# A minibinder against a Telluria antirestriction protein

The starting design was a helical minibinder of 66 residues, which laid its first and third helices against an antirestriction protein from the Telluria group.

Target sequence: METINAHLKQPRGRAAVTATLVTSDLERMECLPRIAGMRCVLLESTIFDTLARICDSYEGGYWHFYNLSNGGFYMAPDSDAAFPLSCENYFEHTVCADTAGIIASASAYSHLSFLSNGKRFATAYHQLSEFIFQHRDAGLIRAALD

Starting binder sequence: MKNLTEEQKAFVREFLENAAIVQPEEARELGEAILDNGGEIPPPESPRFANMIAYLELLHRKEFGQ

Predicted complex (target, then binder):
Amino acid sequence: METINAHLKQPRGRAAVTATLVTSDLERMECLPRIAGMRCVLLESTIFDTLARICDSYEGGYWHFYNLSNGGFYMAPDSDAAFPLSCENYFEHTVCADTAGIIASASAYSHLSFLSNGKRFATAYHQLSEFIFQHRDAGLIRAALD
Amino acid sequence: MKNLTEEQKAFVREFLENAAIVQPEEARELGEAILDNGGEIPPPESPRFANMIAYLELLHRKEFGQ
Repeated sequence: METINAHLKQPRGRAAVTATLVTSDLERMECLPRIAGMRCVLLESTIFDTLARICDSYEGGYWHFYNLSNGGFYMAPDSDAAFPLSCENYFEHTVCADTAGIIASASAYSHLSFLSNGKRFATAYHQLSEFIFQHRDAGLIRAALD
Repeated sequence: MKNLTEEQKAFVREFLENAAIVQPEEARELGEAILDNGGEIPPPESPRFANMIAYLELLHRKEFGQ
């Protein structure tokens, strides 16, 4: 099995949250149900709709799925394109696909955490936030989500 | 015989209600297809439903077994 940590800095004397690319079709089908249970279609569509809303140039496509070592998850477009983002909080910045996916995933978790029985999305947001804290683009990501 | 129990039917209904928040037409059509299939989850004959059916089958199997 291949572990992808290309966007993480080397650990700094403490355990880092790592992201592992999910490559098996079977394991990919298990990701969103694990995070969202009965709301897995809702979560998936909310992530796609979030990116489409903040990035006018987004045209769909295949997404990579990543499991986090702390139990979290995010997904990001399979693209070499630059993603110019424009958020309602006036954040405007061009980011890579991985960072755009992290922003869309975290934003979806935050939004869905306000639903009745939304605690699982608050947990997913927290798990992703631990990964974001150590991410090279942490400042940009937090600015987009603010 | 694979007739769904009332508990299994309630599970399917709850899944479709959550999916309907973002995909109301797809959820309604899948619900109708299930009724037309005698209450059982239909095979993925429509690409439009294939992803939703796969999620429903996975969750249903984890909850009730096969």

On binder helix 1, Phe11, Glu14 and Phe15 gathered around target Met38, and Asn18 hydrogen-bonded to target Arg39. Binder Phe15, Ala19, Ile21 and Val22 together covered target Val41 and Leu42. On binder helix 3, Tyr55 lay against target Met29, Pro33, Cys40 and Val41 and hydrogen-bonded to target Glu44, while binder Leu58 and Leu59 also met target Pro33.

All structures and binding outcomes here were predicted by computer, not measured. Each candidate was made by replacing binder residues in the best design so far, and was compared with that design.

## The surface around target Pro33, Met38 and Val41

The first candidate combined Phe11→Ser, Ile21→Asp, Asn51→Lys and Tyr55→Val, and was predicted to be strongly deleterious. No reliable pose emerged. Serine and aspartate probably made poor partners for nonpolar target Met38 and Leu42, and valine lacked the tyrosine hydroxyl that had reached target Glu44.

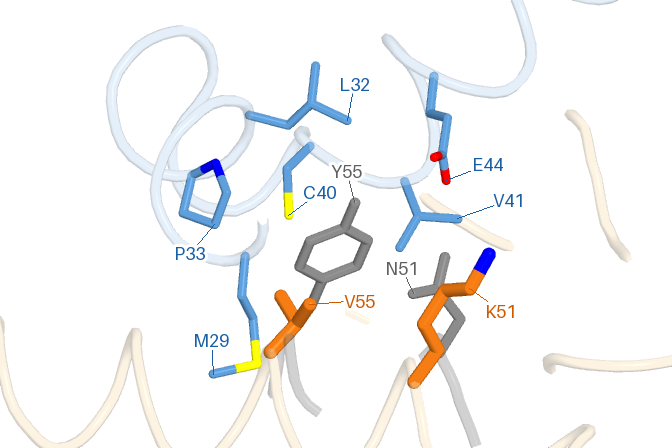
Binder Tyr55→Val and Asn51→Lys near target Met29, Pro33, Val41 and Glu44, with old side chains gray, new ones orange and target residues blue. Each close-up shows one of several predicted models, with close polar atoms joined by dashes; the text counts only contacts that most of the models share.

Phe11→Val, Asn18→Glu, Asn51→Phe and Tyr55→His together greatly underperformed the starting design in silico, leaving the binding mode uncertain. Histidine kept a ring at position 55, but a shorter, more polar one that may not have spanned target Pro33 and Glu44. Any of the other replacements could also have contributed.

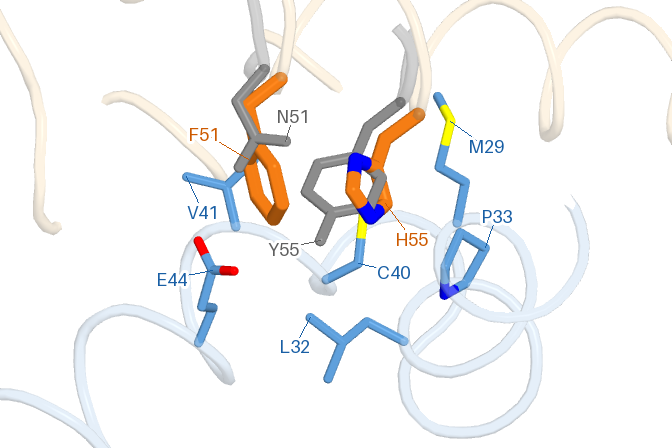
Binder Tyr55→His and Asn51→Phe beside target Met29, Pro33, Cys40 and Glu44.

Glu14→Arg, Gln23→Glu and Leu59→Met were predicted to be deleterious as a set. Binder Arg14 still touched target Met38, and binder Glu23 kept the hydrogen bond to target Ser45 but left target Val41. Binder Met59 and Asn18 gained contact with target Met38, while binder Leu58 lost target Pro33. The gains apparently did not repay the losses.

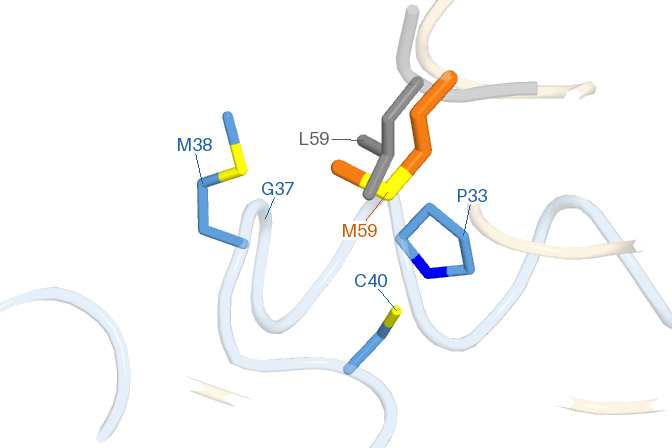
Binder Leu59→Met with target Pro33, Gly37 and Met38.

A candidate carrying Glu14→Ile, Phe15→Trp and Leu59→Met fell far below the starting design in silico. The new side chains kept the old partners, but binder Met52 lost target Val41, binder Leu58 lost target Pro33, and binder Tyr55 lost its hydrogen bond to target Glu44. The bulkier tryptophan or the longer methionine may have shifted helix 3.

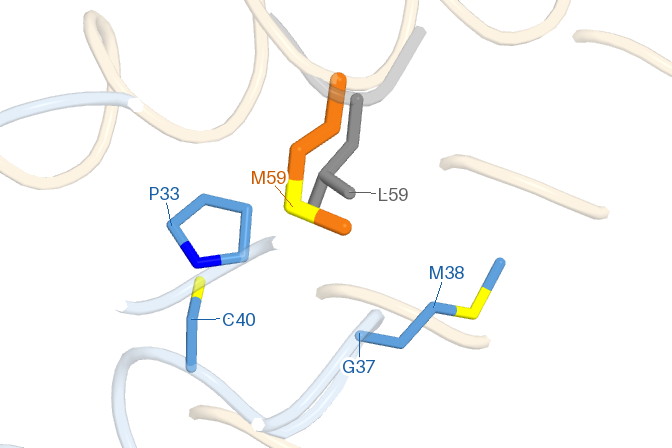
Binder Leu59→Met among target Pro33, Gly37, Met38 and Cys40.

Phe11→Leu with Phe15→Ile was predicted to be highly deleterious, and the complex could not be modelled with confidence. Both positions remained hydrophobic, which suggested that the surface at target Met38 and Val41 needed the reach or flat face of at least one ring. Methionine often packs well against aromatic side chains.

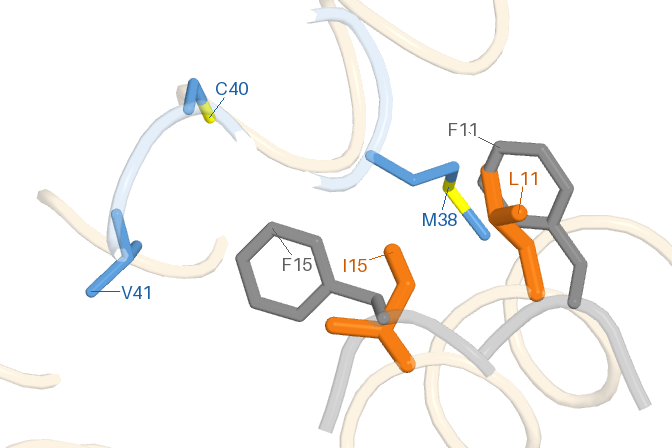
Binder Phe15→Ile and Phe11→Leu, overlaid on the earlier pose, with target Met38, Cys40 and Val41.

## The flanks at target Met29 and Arg39, and the surface between

Asn18→Trp, Ala54→Trp and Leu58→Ile outperformed the starting design in silico, and this candidate became the best design so far. Binder Trp18 traded the hydrogen bond to target Arg39 for packing across target Met38, Arg39 and Leu42. Where alanine had only grazed target Met29, binder Trp54 covered it and target Leu26. Binder Ile58 kept the leucine's partners, and binder Asn51 settled against target Met29. Broader nonpolar coverage plausibly explained the gain.

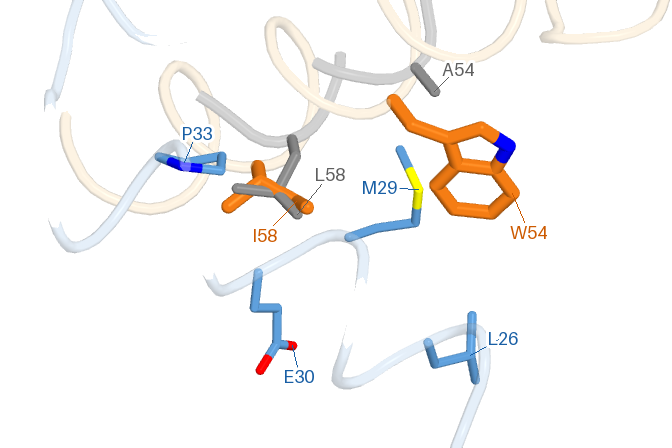
Binder Leu58→Ile and Ala54→Trp with target Leu26, Met29, Glu30 and Pro33.

On this new background, Val22→Thr, Gln23→Phe and Tyr55→Ile were predicted to be severely deleterious. There was no dependable pose to inspect. Phenylalanine and isoleucine could not make the former side-chain hydrogen bonds to target Ser45 and Glu44, and threonine put a hydroxyl where valine had met target Val41 and Leu42.

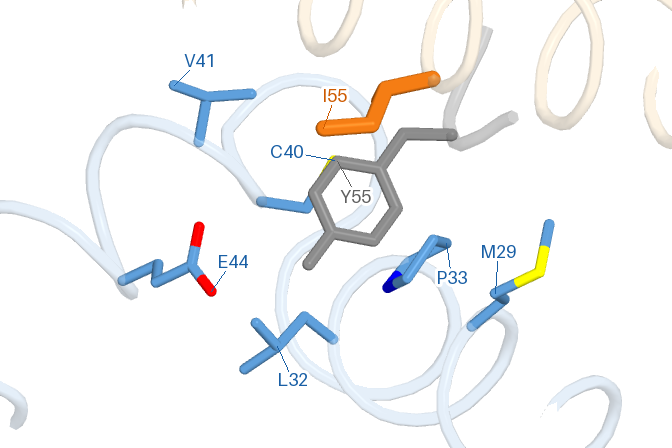
Binder Tyr55→Ile with target Leu32, Pro33, Val41 and Glu44.

Glu14→Phe, Phe15→Ile and Asn51→Leu underperformed by a wide margin in silico, with no trustworthy placement on the target. A ring at position 14 may have been no substitute for binder Phe15, which had bridged target Met38 and Val41, although the replacement facing target Met29 complicated that reading.

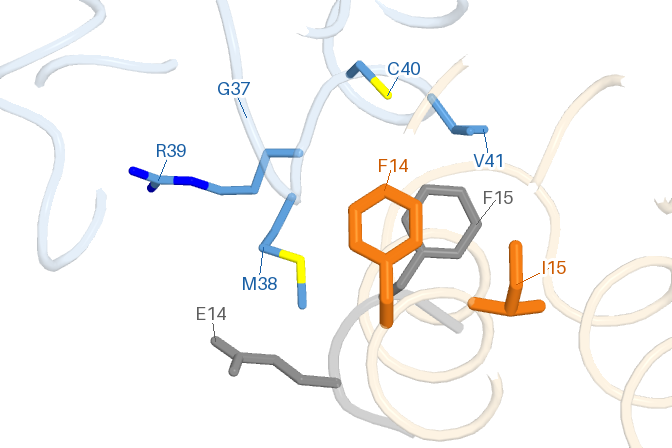
Binder Glu14→Phe and Phe15→Ile, overlaid on the earlier pose, with target Met38, Arg39 and Val41.

The reversions Trp18→Asn and Ile58→Leu were predicted to be deleterious. Binder Asn18 regained its hydrogen bond to target Arg39 but gave up target Met38 and Leu42, and binder Leu58 did not reach target Met29. Binder Trp54 remained, so it seemed unable to supply the whole earlier gain alone.

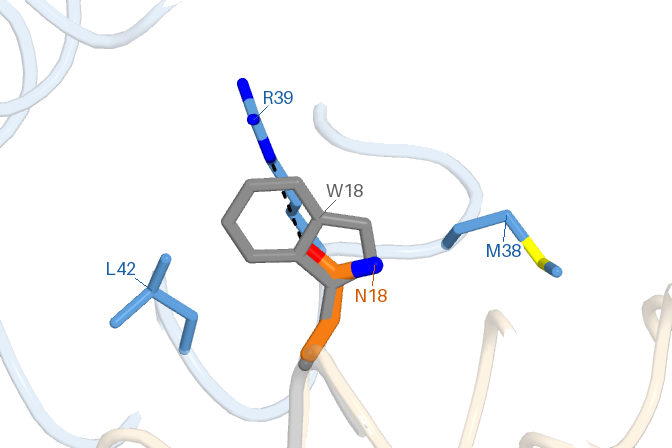
Binder Trp18→Asn with target Met38, Arg39 and Leu42.

Trp18→Asn, Glu26→Gln, Trp54→Ala and Ile58→Leu also underperformed in silico. This restored the starting sequence except at binder position 26, which made no lasting contact. The packing of both tryptophans was largely gone, binder Asn51 left target Met29, and binder Tyr55 lost a contact it had acquired with target Leu32.

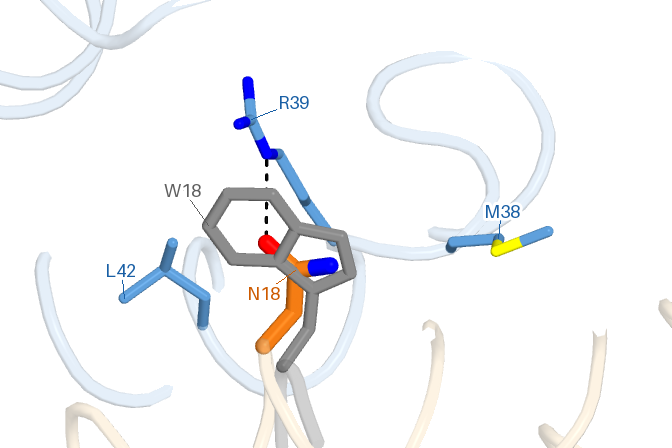
Binder Trp18→Asn facing target Met38, Arg39 and Leu42.

## Helix 3 along target Pro33

The pair Glu45→Pro and Tyr55→Ile was predicted to be strongly deleterious and yielded no convincing complex. Binder Glu45 had sat in a loop without steady target contact, so the likelier cause was the loss of the tyrosine's broad packing and its bond to target Glu44. An effect of proline on the loop could not be excluded.

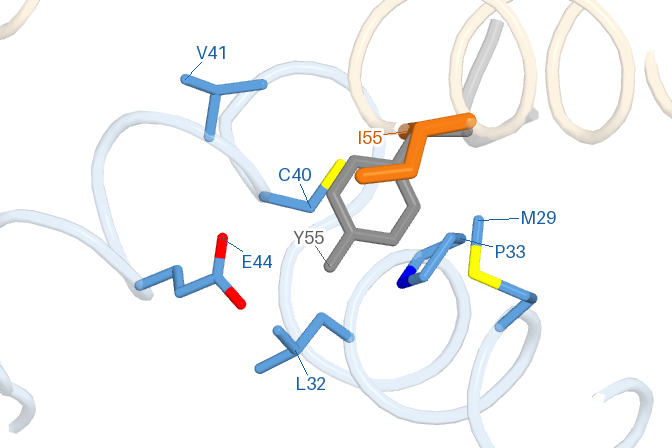
Binder Tyr55→Ile among target Met29, Leu32, Pro33, Cys40 and Glu44.

With Asn51→Asp, Ile58→Ala and Leu59→Pro, the next candidate greatly underperformed in silico, and its pose was unresolved. Alanine offered little to cover target Met29, Glu30 and Pro33. Proline, which lacks a backbone amide hydrogen, may have distorted the helix where leucine had met target Pro33 and Gly37.

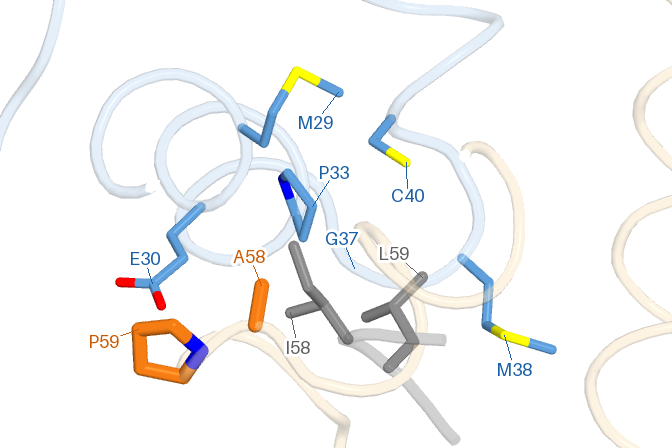
Binder Ile58→Ala and Leu59→Pro, overlaid on the earlier pose, with target Met29, Glu30, Pro33 and Gly37.

## Helix 1 and the loop beside target Ser45

Phe15→Asp with Gln23→Met was predicted to be highly deleterious. No reliable arrangement was found, but burying a carboxylate against target Met38 and Val41 would be expected to be costly. Methionine also lacked the amide that had bonded to target Ser45.

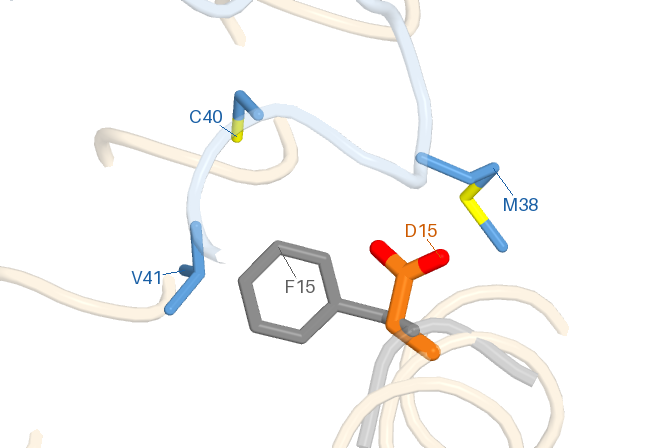
Binder Phe15→Asp, overlaid on the earlier pose, with target Met38, Cys40 and Val41.

Phe11→Leu, Phe15→Val, Gln23→Lys and Asn51→Asp fell far short of the best design so far in silico, again without a credible pose. Removing both rings probably weakened the packing around target Met38, though the new charges near target Ser45 and Met29 could have shared the blame.

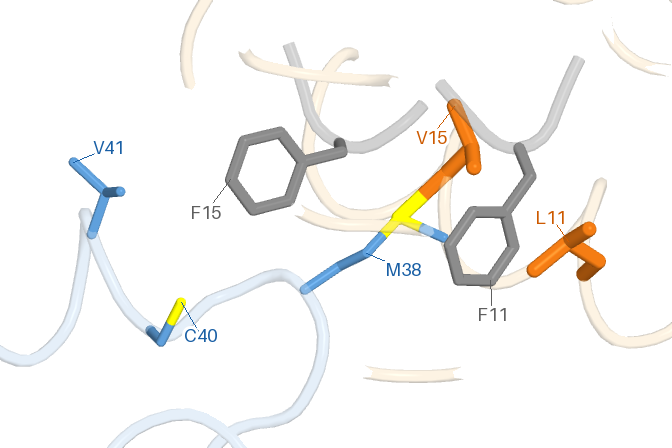
Binder Phe15→Val and Phe11→Leu with target Met38, Cys40 and Val41.

Trp18→Asn with Gln23→Leu was predicted to be beneficial, and both replacements were carried forward. Binder Asn18 again hydrogen-bonded to target Arg39, while binder Leu23 only brushed target Val41 and Ser45. Binder Arg48 now took over the hydrogen bond to target Ser45, lay against target Phe48 and formed a salt bridge with target Asp49. Because Trp18→Asn had previously appeared in underperforming candidates, the leucine seemed the likelier source of the gain, perhaps by freeing the serine for the arginine.

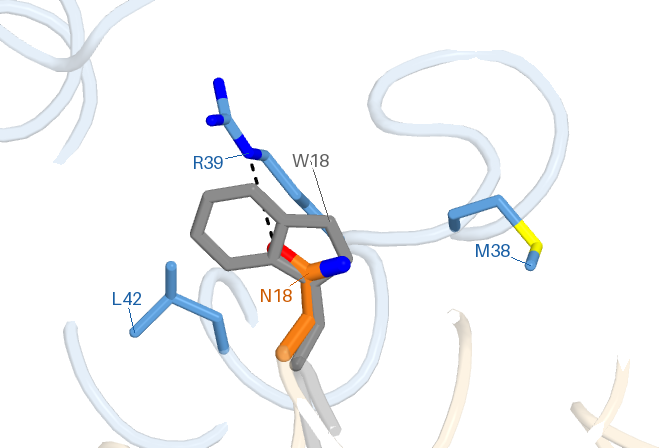
Binder Trp18→Asn beside target Met38, Arg39 and Leu42.

## The target helices bearing Pro33 and Val41

Glu14→Val, Val22→Leu and Tyr55→His greatly underperformed that design in silico and could not be placed with confidence. Histidine may again have failed to fill the tyrosine's site, and leucine may have crowded target Val41, Leu42 and Ser45.

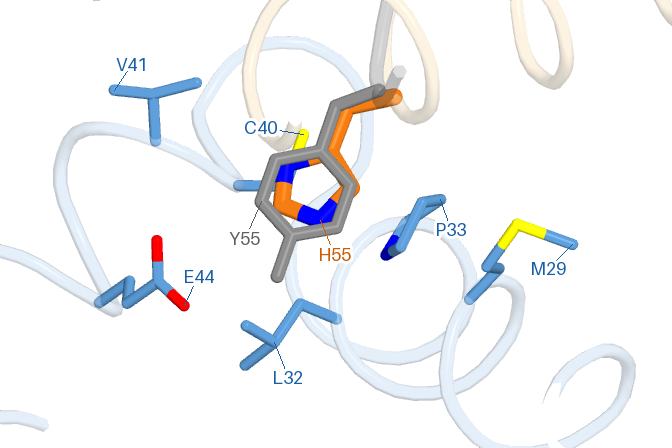
Binder Tyr55→His with target Met29, Leu32, Pro33 and Glu44.

Pro43→Lys, Trp54→Ala, Ile58→Leu and His60→Phe were together predicted to be beneficial, giving a new best design so far. Binder Ala54 still touched target Met29, and binder Leu58 met target Glu30 instead of Met29 while keeping Pro33. Binder Tyr55 recovered contact with target Val41, and binder Leu59 lost target Gly37. Neither Lys43 nor Phe60 of the binder engaged the target steadily, so the contacts did not clearly explain the gain.

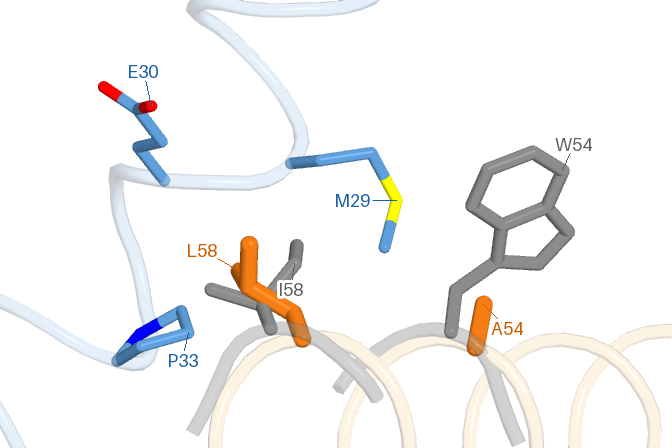
Binder Ile58→Leu and Trp54→Ala with target Met29, Glu30 and Pro33.

Phe11→Leu, Val22→Leu, Asn51→His and Leu59→Asn were predicted to be severely deleterious, leaving no dependable pose. Binder Asn51 had by then formed a hydrogen bond to target Glu44, and binder Leu59 had rested on target Pro33 and Met38. Both interactions were probably disturbed, along with helix 1 packing on target Met38 and Val41.

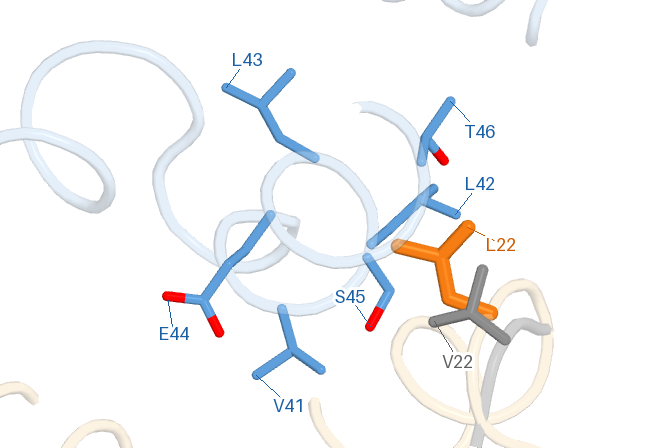
Binder Val22→Leu, overlaid on the earlier pose, with target Val41, Leu42 and Ser45.

## The whole interface

The best design overall was the candidate that introduced Lys43 and Phe60 into the binder. It far outperformed the starting design in silico, with a confidently predicted interface. After the reversions, it differed from the start only by Gln23→Leu, Pro43→Lys and His60→Phe.

Final binder sequence: MKNLTEEQKAFVREFLENAAIVLPEEARELGEAILDNGGEIPKPESPRFANMIAYLELLFRKEFGQ

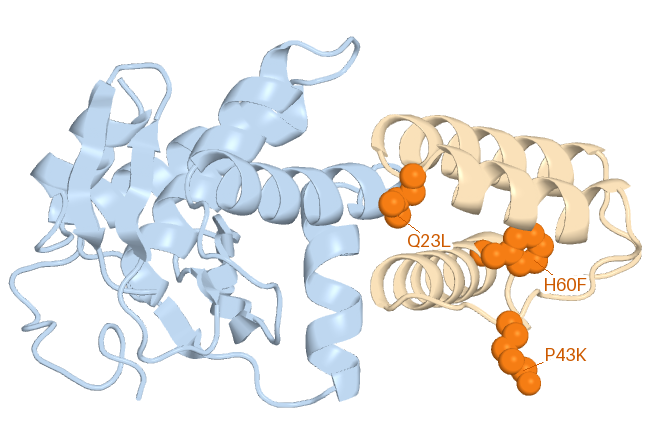
The whole final complex, with the target pale blue, the binder pale orange and side chains that differ from the start as orange spheres.

The predictions favored an aromatic core on the binder: Phe11 and Phe15 against target Met38, and Tyr55 reaching from target Pro33 to Glu44. Around it, the best design kept nonpolar Ala19, Ile21, Val22 and Met52 over target Val41 and Leu42, and aliphatic residues at 58 and 59 beside target Pro33. Its polar contacts ran from binder Asn18 to target Arg39, from binder Asn51 to target Glu44, and, with leucine at 23, from binder Arg48 to target Ser45 and Asp49. Tryptophans at binder positions 18 and 54 were accommodated but dispensable.

The predictions disfavored every candidate that replaced binder Phe11, Phe15, Val22, Asn51, Tyr55 or Leu59, although none of these was changed alone. On that evidence, they favored varying the rim while avoiding smaller or charged side chains in the aromatic core and proline within helix 3.